Interviewer: The target is a DUF6908 domain-containing protein from Alphaproteobacteria: MLYETIYRKLDRLGAIAAIQSGKDYDKSHIGEPFMDLNMDVLERRADTIVIALSHYFQQNGDLCADPDMEIRIYPERAMAEALTFQQAIPPLYREVYPAPGKVVPELKRELNDFLNLWLNNCLRQGHRFTEAA

The starting nanobody, numbered sequentially rather than by an antibody scheme, is: QVQLQESGGGLVQPGGSLRLSCTASESLSNIDRIGWYRQISGKERELVARIKLRVDITDYSDSVKGRFTITRDNTKNTVYLQMNSLKRGDTAVYYCNARAFTSGGIQHIWGQGTQVTVSS

Designer: All structures and binding outcomes here are computed predictions, not measurements.

Interviewer: Does Arg33→Gly with Arg99→Ser in the nanobody weaken or strengthen binding?

Designer: It weakens predicted binding, so the starting design remains our baseline. Arg33 in CDR1 forms salt bridges with the target's Asp68 and Glu70, while Arg99 in CDR3 pairs with target Asp40 and Asp68 and hydrogen-bonds to Tyr56. The mutant has no reliable placement, plausibly because this acidic patch loses two positive partners.

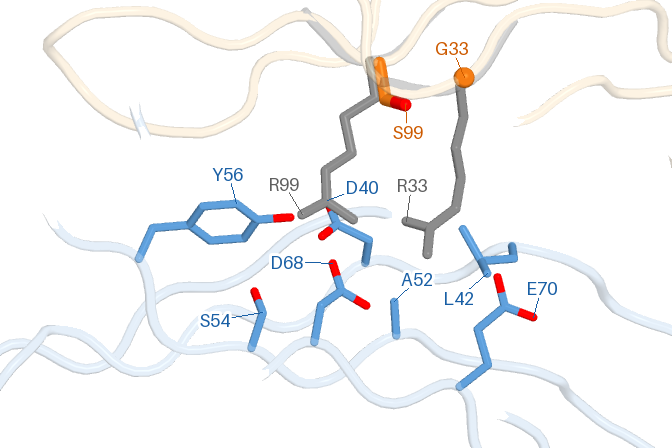
Arg99→Ser and Arg33→Gly overlaid on the earlier pose, with old side chains gray, new ones orange, and target residues including Asp40, Asp68 and Glu70 blue. Throughout, dashed lines are the polar contacts of just the one model drawn; the text follows the consensus of the predictions, so the two can differ.

Interviewer: Does the Lys52→Gly, Ser103→Arg mutant outperform the baseline?

Designer: No, it is predicted to underperform. Lys52 in CDR2 makes a salt bridge to target Glu70 and a hydrogen bond to Tyr93, whereas Ser103 in CDR3 only grazes target Gln58. No convincing complex emerges. I suspect the missing lysine, though the two mutations aren't separated.

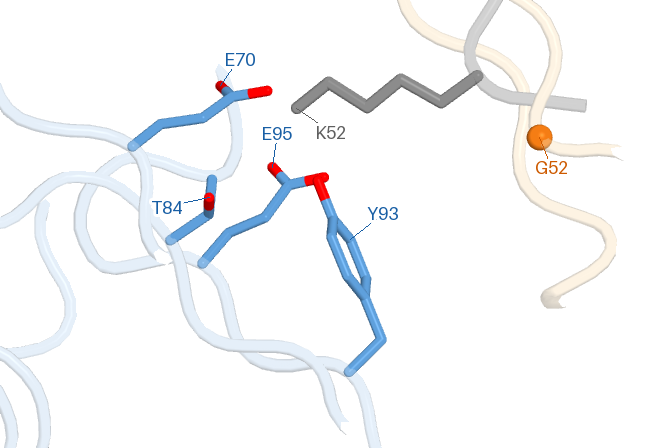
Lys52→Gly beside target Glu70 and Tyr93.

Interviewer: Take Arg54→Glu with Ser103→Asn: better binder, worse binder, or equivalent?

Designer: A worse binder, as modelled. Arg54 in CDR2 just brushes target Leu63 and Gln86, and the binder's Ser103 is similarly peripheral, so lost contacts hardly explain why the mutant's pose is uncertain. Reversing a charge near an acidic surface may contribute.

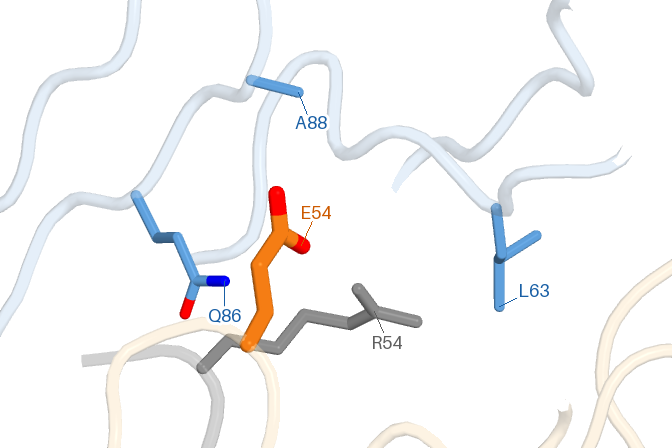
Arg54→Glu near target Leu63 and Gln86.

Interviewer: How should Arg50→Ser with Arg99→Tyr rank against the baseline?

Designer: Below it in predicted binding. Arg50 in CDR2 lightly contacts target Leu42 and Glu70, but Arg99 holds salt bridges to target Asp40 and Asp68. Neutral tyrosine cannot form those, which may be why the mutant finds no dependable fit.

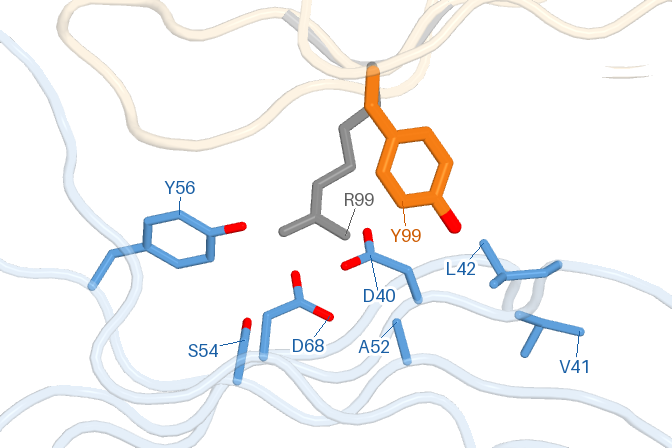
Arg99→Tyr overlaid on the earlier pose, with target Asp40, Tyr56 and Asp68.

Interviewer: Is binding preserved with Asp32→Asn and Arg54→Lys?

Designer: Preserved and greatly improved, the prediction says, so this becomes the baseline. Asp32 in CDR1 puts a negative charge beside the target's Asp68. Asparagine, similar in size but neutral, hydrogen-bonds to target Tyr56, Asp68 and Gln86 and rests against that tyrosine. Lys54 meets target Leu63 more closely than arginine does and hydrogen-bonds to its backbone.

The pose shifts, bringing the binder's Arg33 and Arg50 onto target Leu42, while Arg99 loses its bonds to target Tyr56 and Asp68. Relief of charge repulsion is a likely contributor, but the mutations share the credit.

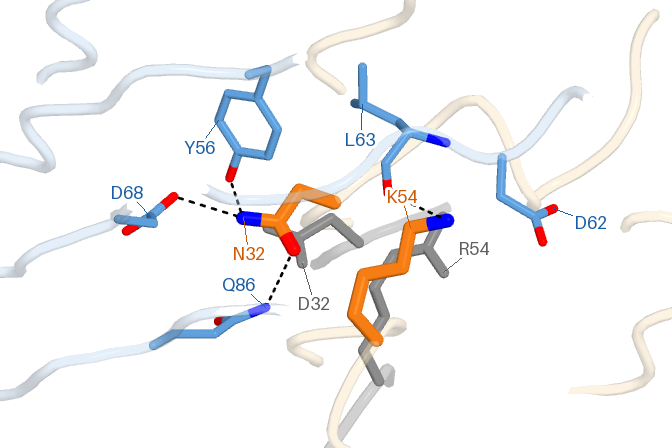
Asp32→Asn and Arg54→Lys with target Tyr56, Leu63, Asp68 and Gln86.

Interviewer: Do Ile57→Val and Ile106→Val weaken or strengthen binding?

Designer: They strengthen computed binding, and both carry forward. Each side chain loses one carbon. Val57 in CDR2 still leans on target Tyr93. In CDR3, Ile106 contacts target Tyr56 and makes a backbone hydrogen bond to Tyr25, whereas valine lies against Tyr25 instead. The binder's Phe101 also gains a backbone hydrogen bond to target Gln58, so perhaps the loop settles better.

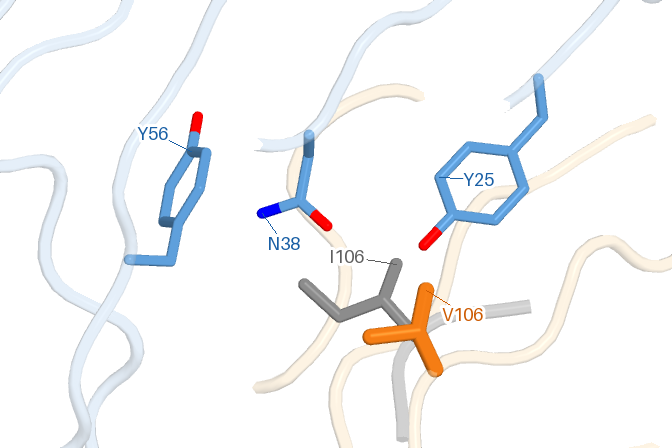
Ile106→Val among target Tyr25, Asn38 and Tyr56.

Interviewer: Does Asn32→Tyr with Val106→Ala outperform that baseline?

Designer: No, it is expected to bind less well. Tyr32 keeps asparagine's contact with target Tyr56 and adds Leu63. Ala106, however, gives up target Tyr25 and scarcely reaches Asn38, and the binder's Phe101 loses its bond to target Gln58. Alanine may be too small, or tyrosine too bulky.

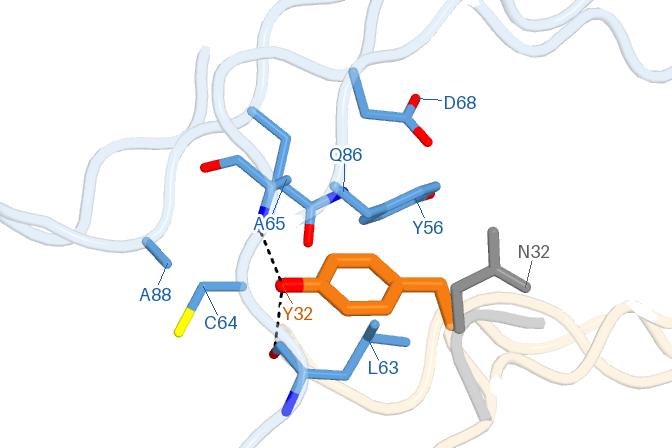
Asn32→Tyr near target Tyr56, Leu63 and Asp68.

Interviewer: Evaluate Arg50→Thr with Phe101→Asn: better, worse, or equivalent?

Designer: A much worse binder, by prediction. Thr50 loses arginine's contact with target Leu42. Phe101 lies against target Tyr56 and Leu63, but asparagine retains only Leu63 and drops the backbone bond to Gln58. Contacts elsewhere rearrange, with Arg99 regaining target Asp68, yet that doesn't compensate. Losing a ring that suits those hydrophobic surfaces probably accounts for part of the cost.

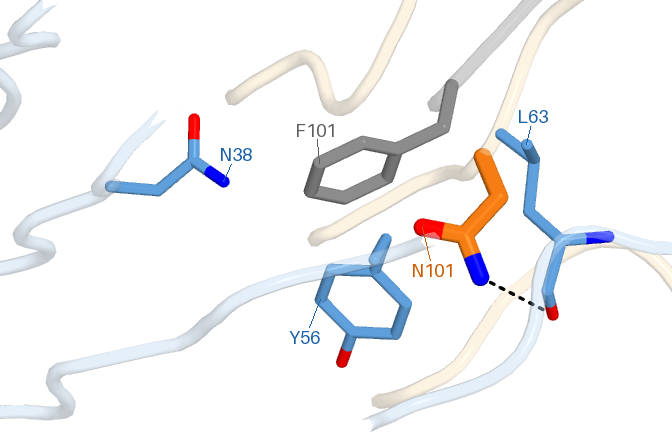
Phe101→Asn beside target Asn38, Tyr56 and Leu63.

Interviewer: Where does Asn30→Thr with Thr102→Ile rank against the baseline?

Designer: Below it in modelled binding. Asn30 in CDR1 hydrogen-bonds to target Gln58, while threonine merely skims target Gly61 and Leu63. Position 102 in CDR3 has no consistent contact with either side chain. The lost hydrogen bond is the visible explanation, though an effect on loop shape remains possible.

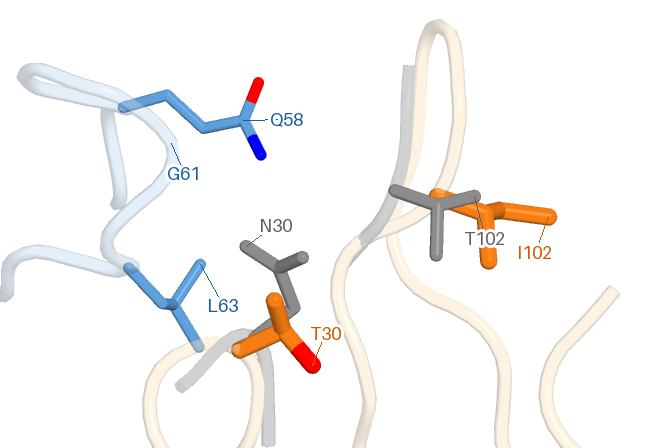
Asn30→Thr and Thr102→Ile with target Gln58, Gly61 and Leu63.

Interviewer: Is binding preserved in the Lys54→Asp, Phe101→Tyr mutant?

Designer: No, predicted binding falls sharply. Asp54 trades lysine's contact with target Leu63 for a hydrogen bond to Gln86. Tyr101 still covers target Tyr56 and Leu63 but loses the backbone bond to Gln58. Despite some new contacts elsewhere, the binder's Arg33 also loses target Leu42 and its salt bridge to Glu70. Both acids tried at 54 accompany a decline, suggesting that negative charge is unwelcome there.

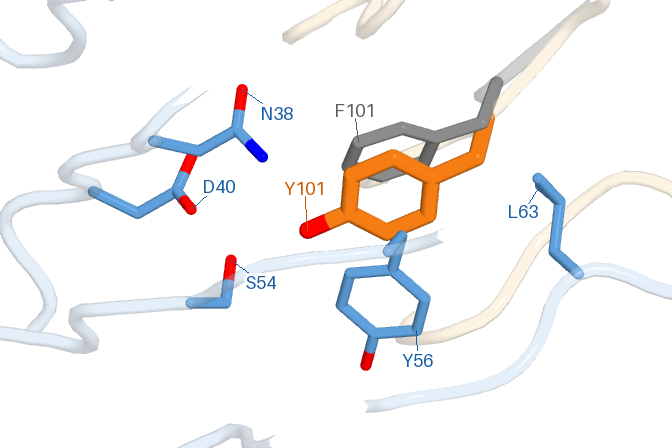
Phe101→Tyr with target Asp40, Tyr56 and Leu63.

Interviewer: Do Asn32→His and Lys52→His weaken or strengthen binding?

Designer: They weaken it greatly in the prediction. In the baseline, Asn32 rests on target Tyr56 and Lys52 engages target Glu70 and Tyr93, but the mutant can't be placed reliably. Histidine is shorter than lysine and mostly neutral, so it probably pairs poorly with the glutamate. Its ring might also crowd position 32.

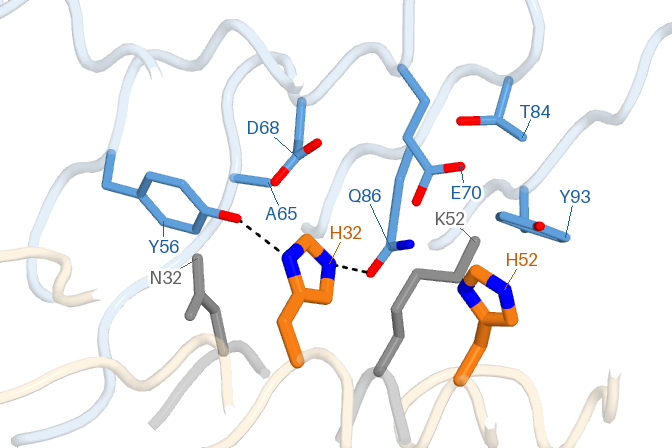
Asn32→His and Lys52→His near target Tyr56, Asp68, Glu70 and Tyr93.

Interviewer: Does Ile31→Val with Arg33→His outperform the baseline?

Designer: Yes, it is predicted to bind better and becomes the new baseline. Locally, CDR1 only loses contacts. Val31 gives up a faint touch on target Leu63. His33 sheds arginine's contact with target Leu42 and its salt bridges to Asp68 and Glu70, just grazing the latter.

However, the pose shifts. Arg99 regains its salt bridge to target Asp68, Ser103 makes a backbone hydrogen bond to target Lys27, and framework Asp62 meets target Pro100, although some other packing is lost. The benefit may come from this reseating.

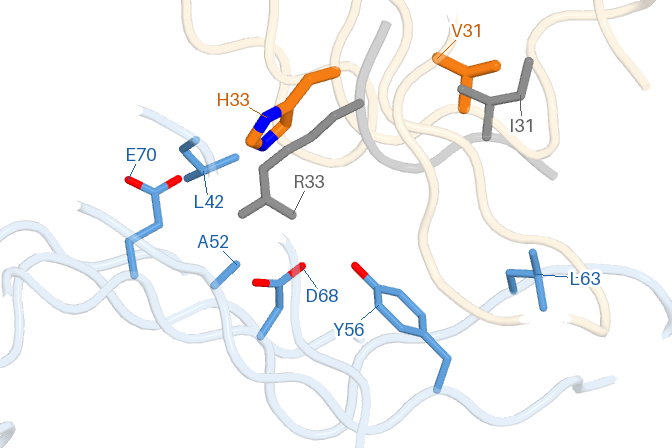
Arg33→His and Ile31→Val with target Leu42, Leu63, Asp68 and Glu70.

Interviewer: Is His33→Ile with Ser103→Asp a better, worse, or equivalent binder?

Designer: Far worse, as computed. His33 has little contact to lose, and Ser103 reaches target Lys27 through its backbone, which aspartate could in principle do too. Yet no trustworthy pose appears, and the contacts don't explain why.

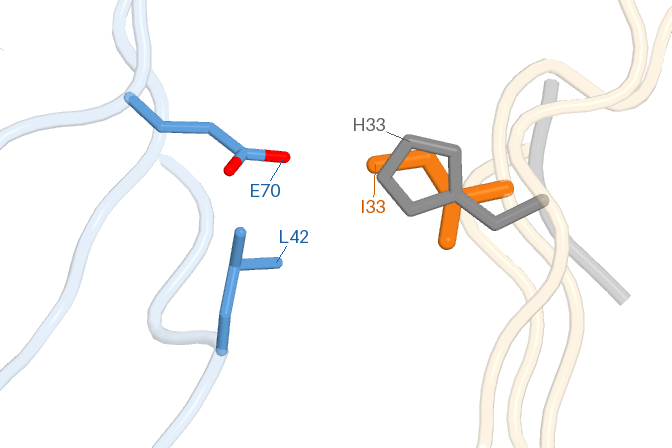
His33→Ile near target Leu42 and Glu70.

Interviewer: How would you rank Val55→Pro with Gly105→Phe?

Designer: Far below the baseline in predicted binding. Val55 in CDR2 sits against target Gln86 and Tyr93, and Gly105 in CDR3 lies at the edge of target Lys27 and Asn38. The mutant has no clear docking position. Proline restricts the backbone, and phenylalanine needs much more room than glycine, so either could distort its loop.

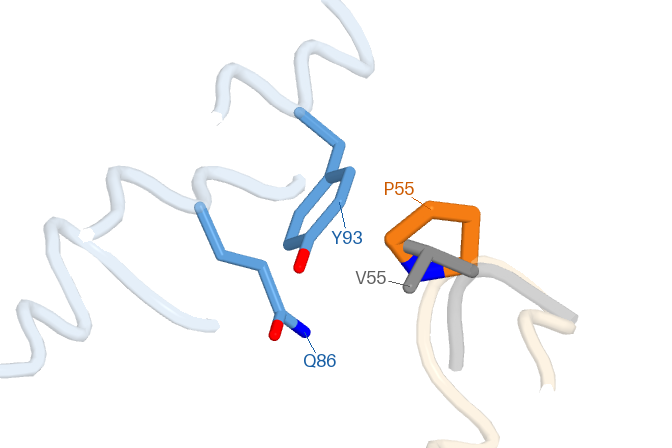
Val55→Pro overlaid on the earlier pose, beside target Gln86 and Tyr93.

Interviewer: Is binding preserved with Arg99→Ser and Gly105→Leu?

Designer: No, it is expected to drop steeply, and the bound arrangement becomes uncertain. Serine has neither the reach nor the charge for Arg99's salt bridges to target Asp40 and Asp68. Leucine may add crowding where glycine just meets target Lys27 and Asn38.

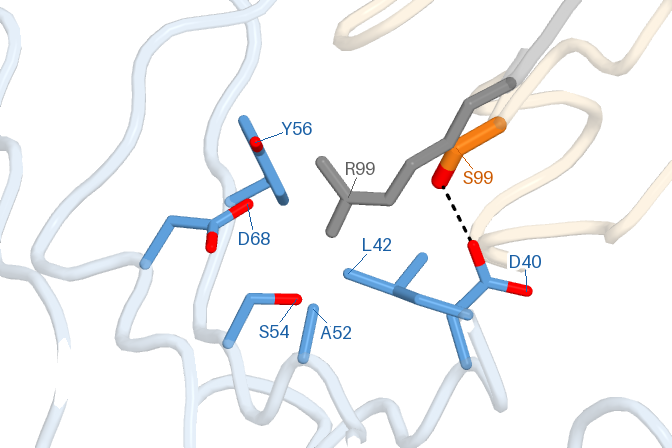
Arg99→Ser with target Asp40, Tyr56 and Asp68.

Interviewer: Does Arg99→Leu with Ser103→Thr weaken or strengthen binding?

Designer: It greatly weakens modelled binding, leaving no credible pose. Threonine could in principle keep serine's backbone bond to target Lys27. Leucine seems the likelier problem, since it offers only hydrocarbon where arginine balances two target aspartates.

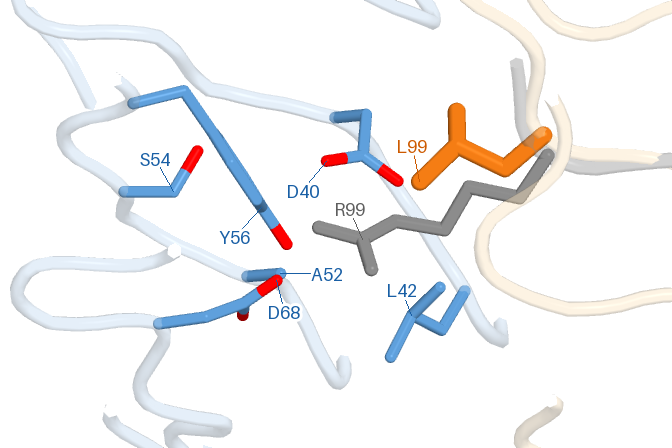
Arg99→Leu overlaid on the earlier pose, with target Asp40, Leu42 and Asp68.

Interviewer: Does the Asn30→Gly, Val106→His mutant outperform the baseline?

Designer: No, its predicted binding is much poorer. Position 30 only brushes target Leu63 either way. His106 keeps valine's contacts with target Asn38 and Asp40, adding Tyr25 and a hydrogen bond to Asp40, and the binder's His108 gains contacts too. But Asp62 leaves target Pro100, Ser103 loses target Lys27, and Gln107 leaves target Tyr25. The larger side chain may gain locally at the expense of the overall fit, or glycine may loosen CDR1.

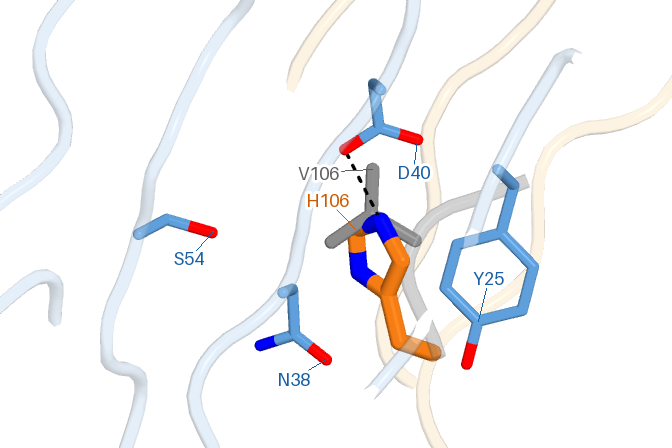
Val106→His among target Tyr25, Asn38 and Asp40.

Interviewer: Evaluate Lys52→Asn with Arg99→Tyr: better, worse, or equivalent?

Designer: A far worse binder in the prediction, so the baseline stands. Lys52 pairs with target Glu70 and bonds to Tyr93, and Arg99 pairs with target Asp40 and Asp68. With both made neutral, no well-defined complex emerges, probably because those acids lose their partners.

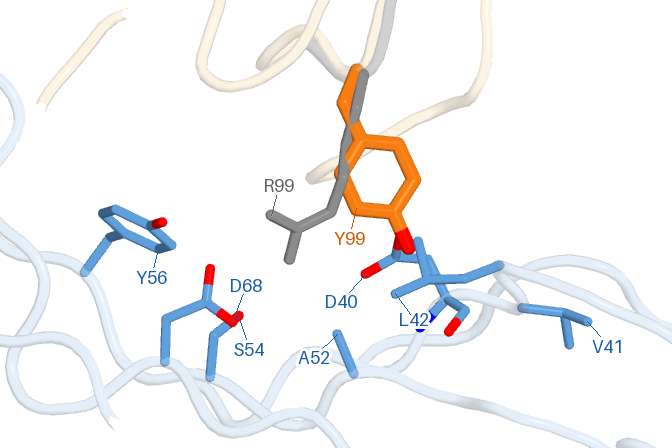
Arg99→Tyr overlaid on the earlier pose, near target Asp40, Tyr56 and Asp68.

Interviewer: Which design is best overall?

Designer: The one carrying Ile31→Val, Asp32→Asn, Arg33→His, Arg54→Lys, Ile57→Val and Ile106→Val. It is predicted to bind far better than the start, with a confidently modelled interface: QVQLQESGGGLVQPGGSLRLSCTASESLSNVNHIGWYRQISGKERELVARIKLKVDVTDYSDSVKGRFTITRDNTKNTVYLQMNSLKRGDTAVYYCNARAFTSGGVQHIWGQGTQVTVSS

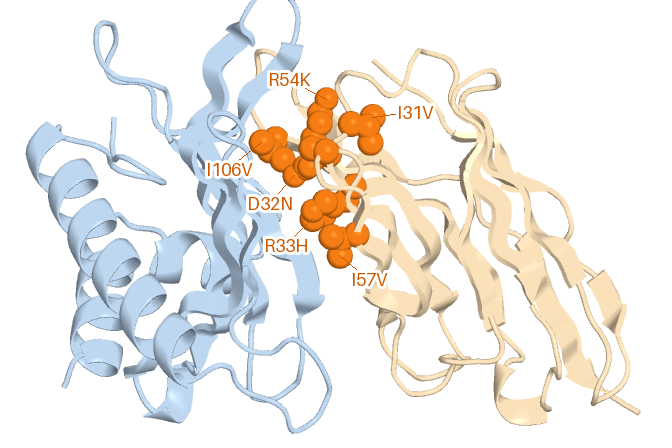
The final complex, with the target pale blue, the binder pale orange and side chains that differ from the start as orange spheres.

Interviewer: What does this target want from a binder?

Designer: The mutations all come in pairs, so single-position preferences are inferences. The predictions favor well-placed positive charges: Arg99 facing target Asp40 and Asp68, and Lys52 facing target Glu70. Every mutant replacing either fares worse. Not every salt bridge is needed, though, since histidine serves at binder position 33.

Around those charges, they favor Phe101 on target Tyr56 and Leu63, Val55 and Val57 on target Tyr93, and a compact Val106 by target Asn38 and Asp40. Hydrogen bonds complete the fit, from neutral Asn32 to target Tyr56, His108 to target Asp40, Ser103's backbone to target Lys27, and framework Tyr37 to the backbone of target Leu42.

They disfavor designs with acids at binder positions 32 or 54, rings at 32, proline at 55, bulk in place of Gly105, or alanine or histidine at 106. Apart from Arg33→His, the favored mutations are small adjustments of size or charge.